# Nanobody mutations against phosphoribosylaminoimidazole carboxylase C-terminal domain-containing protein

The target is a phosphoribosylaminoimidazole carboxylase C-terminal domain-containing protein.

Target sequence: MINILGPEGFEGPYAVEGIKAAMKVPGVTLYIYGKHSSKPRRKLGHVTATGRTVSEAVLRATKAKKAIKLIPSATGGNV

Starting nanobody, numbered sequentially along the chain: QVQLQESGGGLVQAGGSLRLSCAASGTISSDDIMGWYRQAPGKERELVAGINYGGSTVYADSVKGRFTISRDNAKNTVYLQMNSLKPEDTAVYYCAVHRPGDSLGVDDVSYWGQGTQVTVSS

Here is the predicted structure of the unmutated complex.
């Protein structure tokens, strides 16, 4: 499990990009918490993955998490 | 063009289960995400779950551990198994297909089903 955290240096309404790309990684499950706004280190979701080994599962979850981007948005939101 | 037909909604007591189905006609690409959104009266439509061709999934946290999305690629059909239902799950559930962009936002849905009512009584 890898947390999706609010980035440092940013606070306010946000959008989540890269969900479709993250889902292209095999065996990935994303959980999106749907909070209205971000602040540094706020938990906004998490990623889990499966694999043949623990190392493969971690690599997949890490790759999927790297595809996720939290960007400022005037409307706020989740997905 | 894709047409989506939902089924399986209804009235159920709290703690009960329902299984929703959504059959797609037309062409579904391996890059498409099929999923479920819901809208309770007076609330915005929200993502419940999504699944791609390869079986990767996304869930809203509110349904974690209770709902499971799956798909049958041969039938272009997705299912939502809803267990441990709560009155708060009462909503119209919409099947959806996302084609463009990286977002699963409501405004980026390419095709919607007509919706099926799920009512959970306490």
């Amino acid at each position: 499990m890898i947390n999706i955290l609010g980035p440092e240096g940013f606070e306010g309404p946000y959008a989540v990009e890269g969900i479709k790309a993250a889902m292209k990684v095999p065996g990935v499950t994303l959980y999106i918490y749907g909070k209205h706004s971000s602040k540094p280190r706020r938990k906004l979701g998490h990623v889990t993955a499966t694999g043949r080994t623990v190392s493969e599962a971690v690599l997949r979850a890490t790759k999927a998490k790297k595809a996720i981007k939290l960007i400022p948005s005037a409307t706020g939101g989740n997905v | 063009q894709v047409q989506l037909q939902e089924s399986g909604g209804g009235l159920v007591q709290a703690g009960g289960s329902l299984r929703l189905s959504c059959a797609a006609s037309g062409t579904i690409s391996s890059d498409d995400i099929m999923g479920w959104y819901r809208q309770a009266p007076g609330k915005e439509r929200e993502l419940v779950a999504g699944i791609n061709y390869g079986g990767s999934t996304v869930y809203a946290d509110s349904v974690k551990g209770r709902f499971t999305i799956s798909r049958d690629n041969a039938k272009n059909t997705v299912y939502l198994q809803m267990n441990s239902l709560k009155p708060e799950d009462t909503a119209v559930y919409y099947c959806a297909v996302h084609r463009p962009g990286d977002s699963l936002g409501v405004d980026d849905v390419s095709y919607w089903g007509q919706g099926t009512q799920v009512t959970v009584s306490s």

Every structure and binding effect described here was computed; nothing was measured in a lab.

## S110Q

The first variant changed S110, near the end of the binder's CDR3, to glutamine. In the starting design, which was the current lead here, S110 had no steady contact with the target. The mutation swapped a small polar side chain for a longer one that is also polar and uncharged.

The variant was expected to leave affinity about where it was, so the starting design stayed the current lead. Q110 made no steady contact either. The backbone of the binder's G101 picked up a hydrogen bond to the target's K20, but that brought no predicted gain. The likely reason for the flat result is that the side chain at 110 does not take part in the interface.

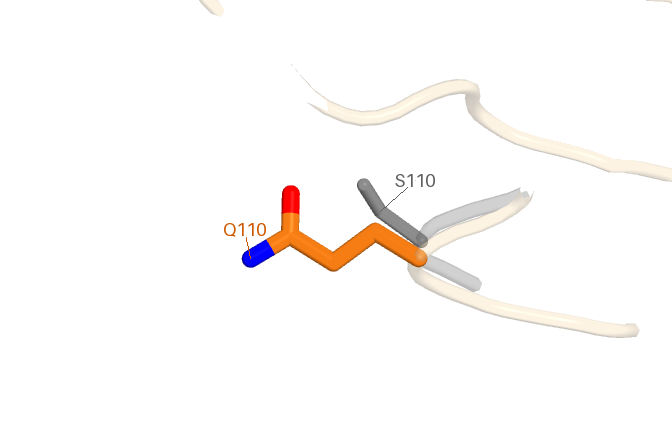
Close-up of S110Q, with the old side chain in gray and the new one in orange; target residues would be blue, but none is close enough to be drawn. Only one of the repeated predictions is pictured each time, with dashes for its possible hydrogen bonds; the discussion ignores those that don't recur across predictions.

## D107G

D107 also sits in the latter part of CDR3, and it too had no steady contact with the target. Mutating it to glycine removed the whole side chain along with its negative charge.

This variant ranked level with the current lead, which was kept. G107 touched nothing on the target, just as D107 had not. Losing a charge probably matters little when that charge has no partner across the interface.

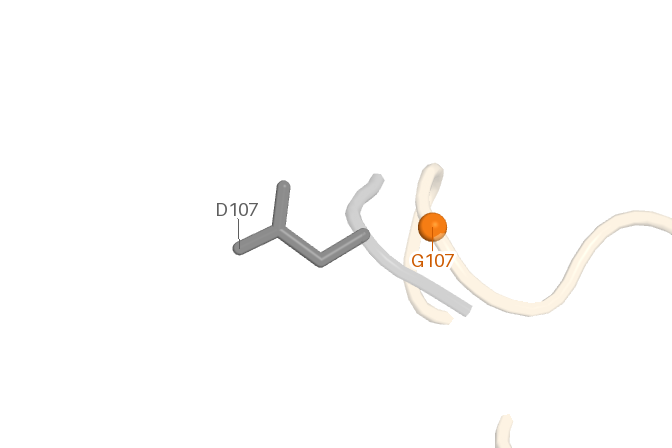
Close-up of D107G, old side chain in gray; no target residue is close enough to be drawn.

## G101S

G101 lies in the middle of CDR3, where it made only marginal contact with the target's K20. Serine added a small polar side chain at that spot.

No real change in affinity was expected, and the current lead stood. S101 remained at the same faint distance from K20. A side chain this short probably adds too little to form a useful interaction with the lysine.

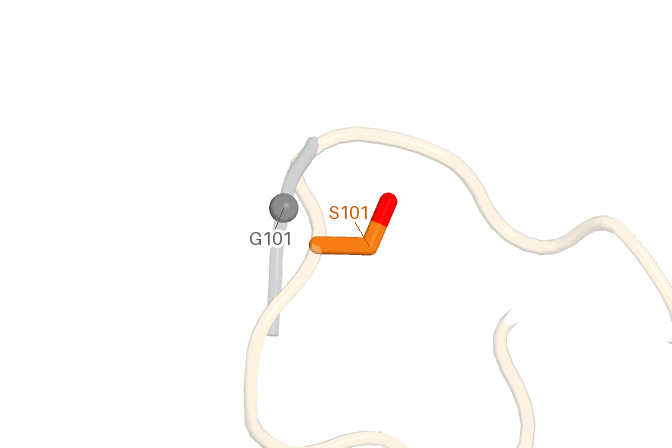
Close-up of G101S, with the new side chain in orange; no target residue is close enough to be drawn.

## S110R

Here S110, still without a steady target contact, became arginine, which is long and positively charged.

The variant was expected neither to help nor to hurt, and it was not carried forward. R110 found no steady partner. Elsewhere, the backbones of the binder's D102 and the target's G18 formed a hydrogen bond, while the salt bridge between the binder's D31 and the target's K24 disappeared. Those shifts may have offset each other, though the contacts cannot prove it. As with glutamine, a longer side chain at 110 did not reach anything useful.

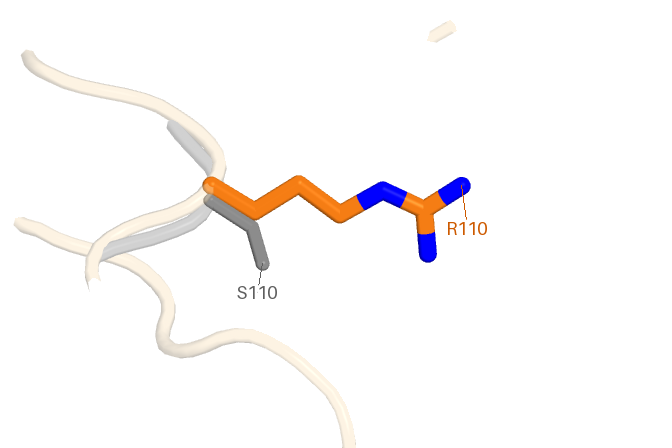
Close-up of S110R, old side chain in gray and new one in orange; no target residue is close enough to be drawn.

## S56D

S56 is in CDR2, at the heart of the interface. Its side chain hydrogen-bonded to the backbone of the target's M23 and V25, and it also lay against M23 and V28. Aspartate put a larger, negatively charged group in its place.

This mutation was expected to reduce affinity sharply, and the current lead was unchanged. The model did not settle on a reliable placement for the variant, so there are no new contacts to interpret. A plausible reason is that the site suits a small, neutral hydroxyl and has poor room for a bulkier charged group.

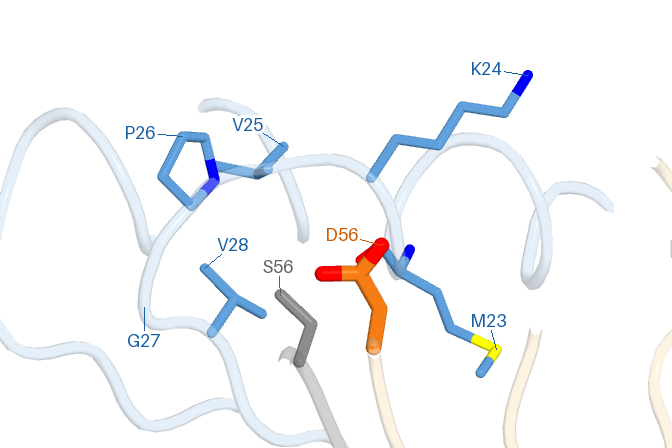
Close-up of S56D near the target's M23, K24, V25, P26, G27 and V28.

## L104Y

L104, in CDR3, made hydrophobic contact with the target's I19 and V79. Tyrosine is larger and aromatic, and it carries a hydroxyl.

The variant ranked about even with the current lead, which stayed in place. Y104 kept its contact with I19 but lost the one with V79. The bulk of the aromatic ring may have made up for the lost contact, since tyrosine can still cover a greasy surface.

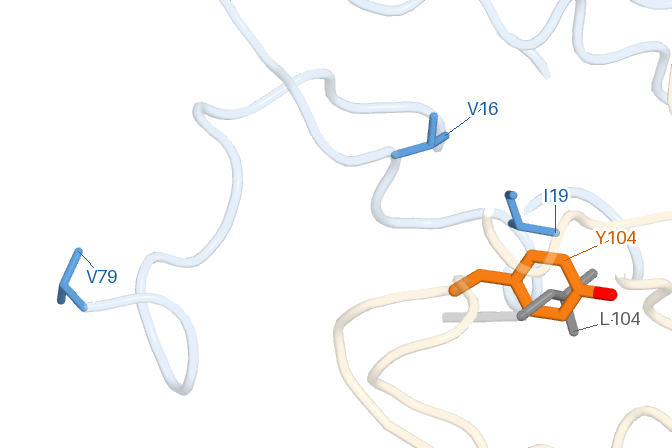
Close-up of L104Y beside the target's V16, I19 and V79.

## I33V

I33, in CDR1, rested against the target's K20 and M23. Valine is also branched and hydrophobic, but one carbon smaller.

Affinity was expected to hold steady, and the current lead did not change. V33 still covered both K20 and M23. Around it, L104 gained contact with K20, and the backbone of D102 formed a hydrogen bond with that of G18. D102 also came close to the target's E17, which has the same negative charge. Valine probably retained enough hydrophobic surface to do isoleucine's job here.

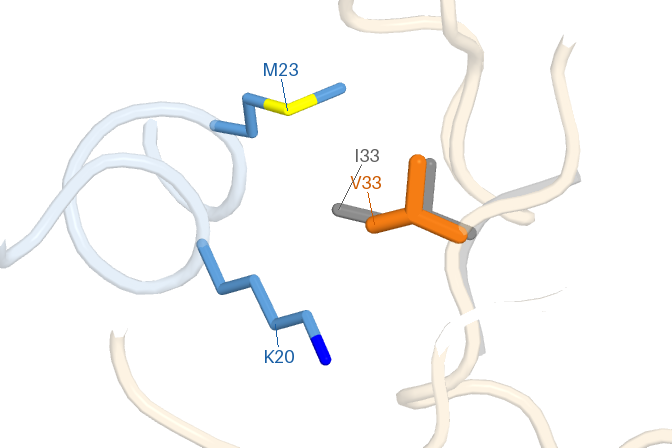
Close-up of I33V against the target's K20 and M23.

## R99S

R99 is in CDR3, and its recorded contact was a hydrogen bond from its backbone to the target's K20. Serine removed the long, positively charged side chain but left the backbone in place.

The variant ranked on a par with the current lead and was not adopted. S99 made the same backbone hydrogen bond to K20. That fits the idea that the backbone matters here more than the arginine side chain, whose positive charge has little to offer a lysine.

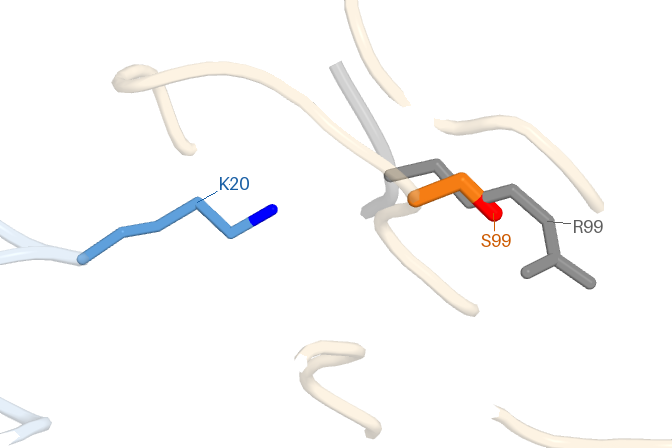
Close-up of R99S next to the target's K20.

## G101R

This variant returned to G101, with its marginal contact to K20, and installed a long, positively charged arginine.

It was expected to make no meaningful difference, so the current lead remained. R101 was no closer to K20 than glycine had been, although D102 gained a backbone hydrogen bond with G18. Two positive charges do not attract, which may be why the longer side chain found no use for K20.

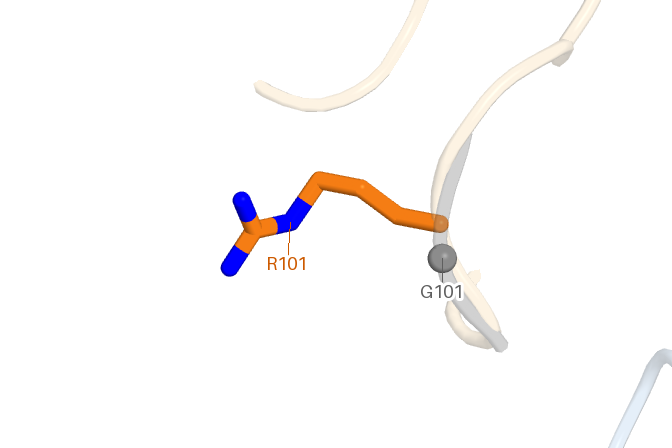
Close-up of G101R, with the new side chain in orange; no target residue is close enough to be drawn.

## S56A

At S56, the side chain still bonded to the backbone of M23 and V25 and touched M23 and V28. Alanine is close to serine in size but lacks the hydroxyl.

The mutation was expected to hurt badly, and the current lead was retained. Once again the model gave no trustworthy placement, so the new contacts are unknown. Because alanine is small, crowding is an unlikely explanation; losing the hydroxyl, and with it the hydrogen bonds to the target's backbone, is a better one.

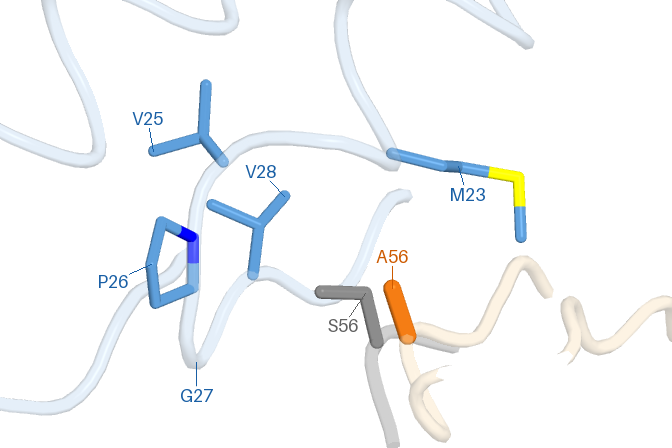
Close-up of S56A near the target's M23, V25, P26, G27 and V28.

## I33A

I33 was still set against K20 and M23 when this variant cut it down to alanine, a much deeper trim than valine.

The variant ranked far lower than the current lead, which was kept. No dependable pose emerged, so its contacts cannot be read. Compared with valine, which was tolerated, alanine probably leaves too little hydrophobic surface to cover M23 and the carbon chain of K20.

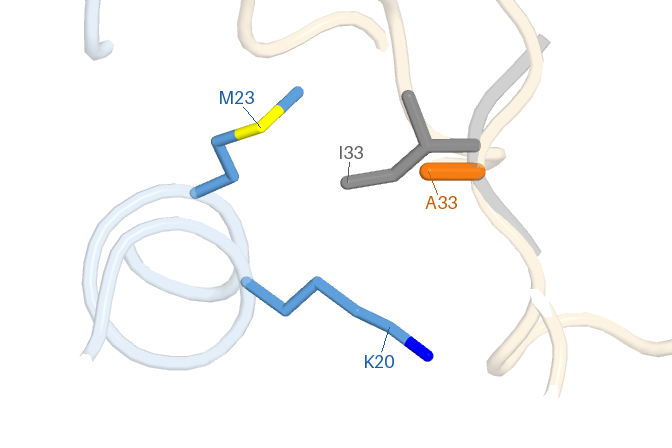
Close-up of I33A against the target's K20 and M23.

## P100S

P100, in CDR3, had no steady contact with the target. Serine replaced its rigid ring with a small, polar and more flexible residue.

This variant ranked better and became the new current lead. S100 itself only grazed K20. The other changes were at D102, which gained a backbone hydrogen bond with G18 but also moved near the like-charged E17. The direct contact looks too slight to explain the predicted gain; greater freedom in the loop without proline is a possible cause.

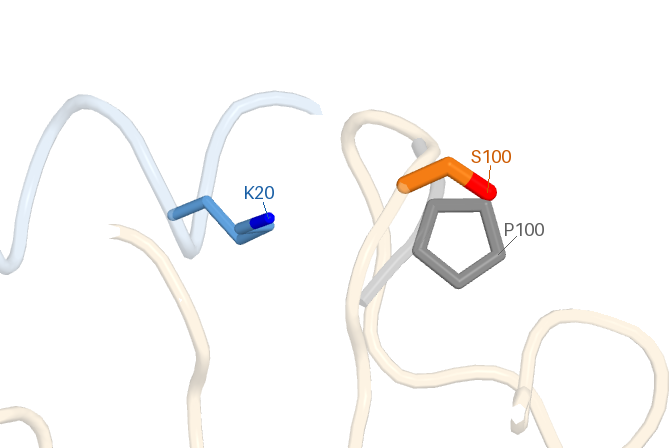
Close-up of P100S beside the target's K20.

## S103F

In the starting design, the side chain of S103 hydrogen-bonded to the backbone of V79. In the current lead, this CDR3 residue had only light contact with the target's V16 and V79. Phenylalanine brought in a large aromatic ring.

The variant was expected to enhance affinity, and it took over as the current lead. F103 spread over A15, V16, E17, I71 and V79. A backbone hydrogen bond between D102 and the target's I19 was lost along the way. The likely reason for the gain is that a big hydrophobic side chain suits a patch made mostly of small and medium hydrophobic residues far better than serine does.

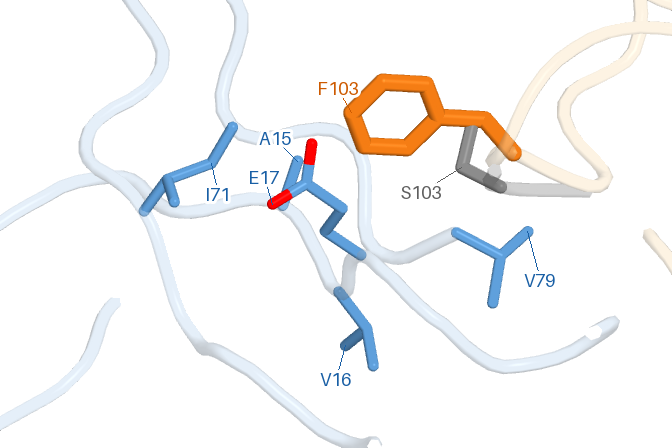
Close-up of S103F over the target's A15, V16, E17, I71 and V79.

## S56T

In the current lead, the S56 side chain hydrogen-bonded to the backbone of M23, V25 and V28, and it lay against M23 and V28. Threonine keeps the hydroxyl and adds a methyl group.

The mutation was expected to reduce affinity by a wide margin, leaving the current lead as it was. T56 still touched M23 and V28, but its only remaining hydrogen bond was to the backbone of M23. Next door, T57 lost its backbone hydrogen bond with V28, while D102 gained one with I19. The extra methyl was probably too much for a tight site, so having a hydroxyl was not enough by itself.

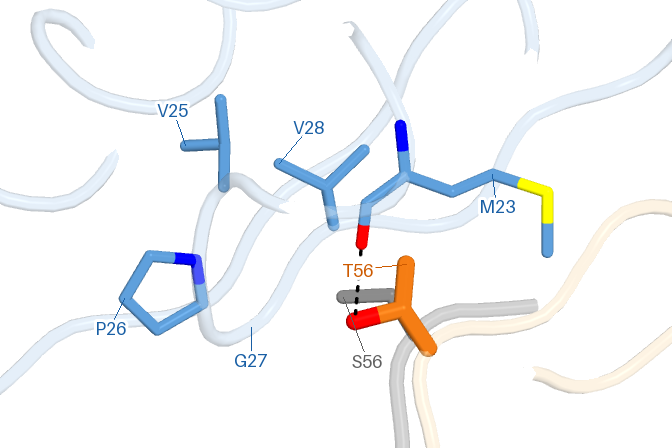
Close-up of S56T near the target's M23, V25, P26, G27 and V28.

## T57F

T57, in CDR2, had backbone hydrogen bonds with the target's V28 and L30, and its side chain bonded to T29. Phenylalanine exchanged that polar side chain for a large aromatic one.

The variant ranked about equal to the current lead and was not carried forward. F57 kept both backbone hydrogen bonds and lay against T29 instead of bonding to it. The new ring contact may have balanced the lost side-chain bond, with the backbone pairing intact in both cases.

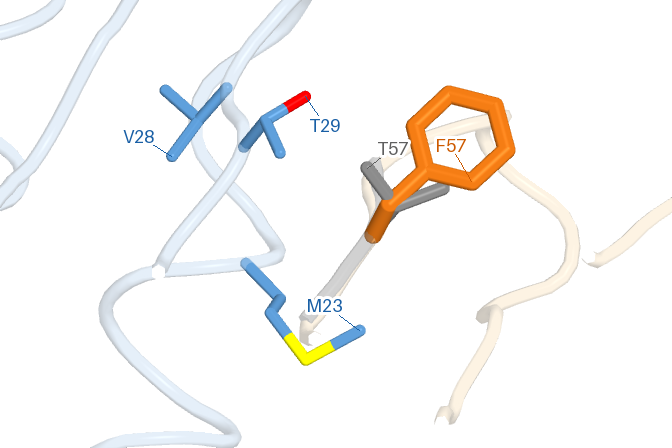
Close-up of T57F near the target's M23, V28 and T29.

## V109I

V109 sits late in CDR3 and had no steady contact with the target. Isoleucine is only one carbon larger and equally hydrophobic.

This variant ranked higher and became the current lead. I109 did not touch the target either. The difference appeared at the binder's H98, which now hydrogen-bonded to K20 and rested against it. Any benefit from position 109 is therefore likely to be indirect, perhaps through a small shift in the loop caused by the larger side chain.

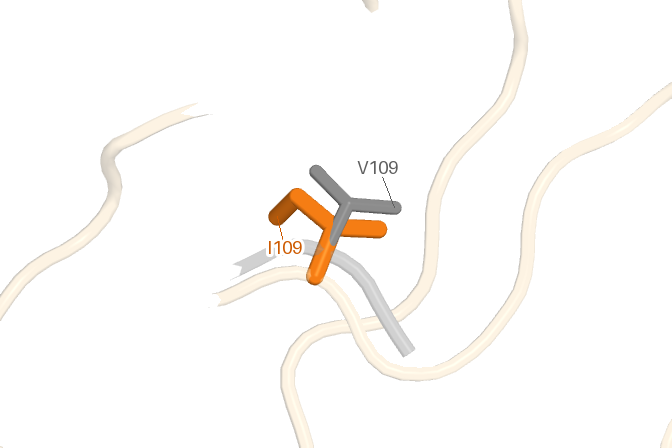
Close-up of V109I, old side chain in gray and new one in orange; no target residue is close enough to be drawn.

## I33A on the P100S/S103F/V109I background

I33A was tried again on the updated current lead, where I33 still covered K20 and M23.

It was again expected to hurt severely, and the current lead held. As before, no pose was reliable enough to show what A33 touched. The added CDR3 mutations evidently did not make up for the hydrophobic bulk that alanine lacks.

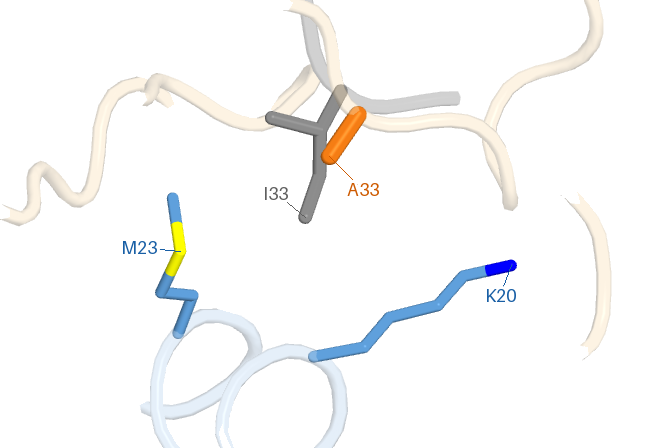
Close-up of I33A against the target's K20 and M23, on the updated background.

## S56T on the P100S/S103F/V109I background

S56T was also repeated on this background. S56 again bonded through its side chain to the backbone of M23, V25 and V28, and touched M23 and V28.

The variant ranked worse, though the predicted drop was smaller than the first time, and the current lead was kept. T56 retained only the hydrogen bond to the backbone of M23, along with its contacts to M23 and V28. T57 once more lost its backbone bond with V28. The same inference holds: the added methyl seems to disturb a closely fitted site.

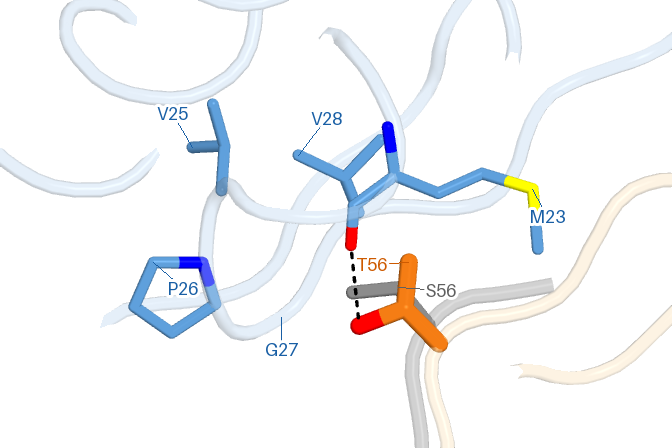
Close-up of S56T near the target's M23, V25, P26, G27 and V28, on the updated background.

## G105A

G105, in CDR3, shared a backbone hydrogen bond with the target's V79. Alanine added a single methyl group.

This variant was expected to reduce affinity, so it was not adopted. A105 kept the same backbone hydrogen bond, which means the listed contacts do not explain the drop. Glycine's greater flexibility may matter at this point in the loop, but that is only a guess.

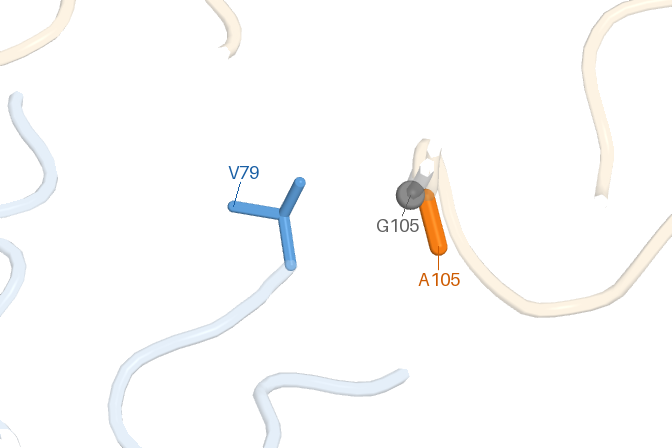
Close-up of G105A beside the target's V79.

## The final design

The overall best was the P100S/S103F/V109I variant, predicted to rank far better than the starting design, with a confidently modelled interface.

Final nanobody sequence: QVQLQESGGGLVQAGGSLRLSCAASGTISSDDIMGWYRQAPGKERELVAGINYGGSTVYADSVKGRFTISRDNAKNTVYLQMNSLKPEDTAVYYCAVHRSGDFLGVDDISYWGQGTQVTVSS

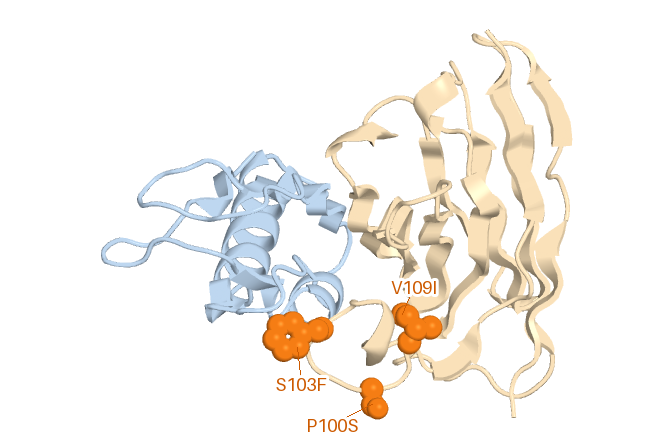
The whole final complex, with the target in pale blue, the binder in pale orange, and the side chains that differ from the start as orange spheres.

## What this target wants from a binder

The predictions favor a compact, neutral CDR2 contact at position 56. Serine was the best residue tried there: alanine lacks the hydroxyl, threonine adds bulk, and aspartate adds both bulk and charge. All three were expected to hurt. The side chain needs to be small and able to hydrogen-bond to the target's backbone around M23, V25 and V28.

Position 33 calls for a branched hydrophobic side chain over K20 and M23. Isoleucine and valine ranked alike in the starting design, while alanine ranked far worse on both backgrounds where it was tried.

At position 103, a large aromatic side chain is favored over serine, because it can cover the patch around A15, V16, E17 and V79. Position 104 also faces hydrophobic surface, and it accepted either leucine or tyrosine.

Some positions seem to work mainly through their backbone. At 57 and 99, the side chain could change without a predicted cost while the backbone hydrogen bonds stayed in place. Position 105 is a caution: its backbone bond survived the change to alanine, yet the ranking fell, so glycine is the safer choice.

Residues with little or no target contact can still matter. Serine at 100 and isoleucine at 109 were each favored, probably by affecting the CDR3 loop. By contrast, the changes tried at 101, 107 and 110 made no real difference, so a longer or charged side chain there is not a gain in itself.

Other contacts remain untested. Y59 and D61 pair through their backbones with the target strand at L30 and I32, and N52 and K64 add side-chain hydrogen bonds, so it seems prudent to preserve them. D102 sits close to the like-charged E17, which is normally unfavorable, but no variant changed it, so its cost is unknown.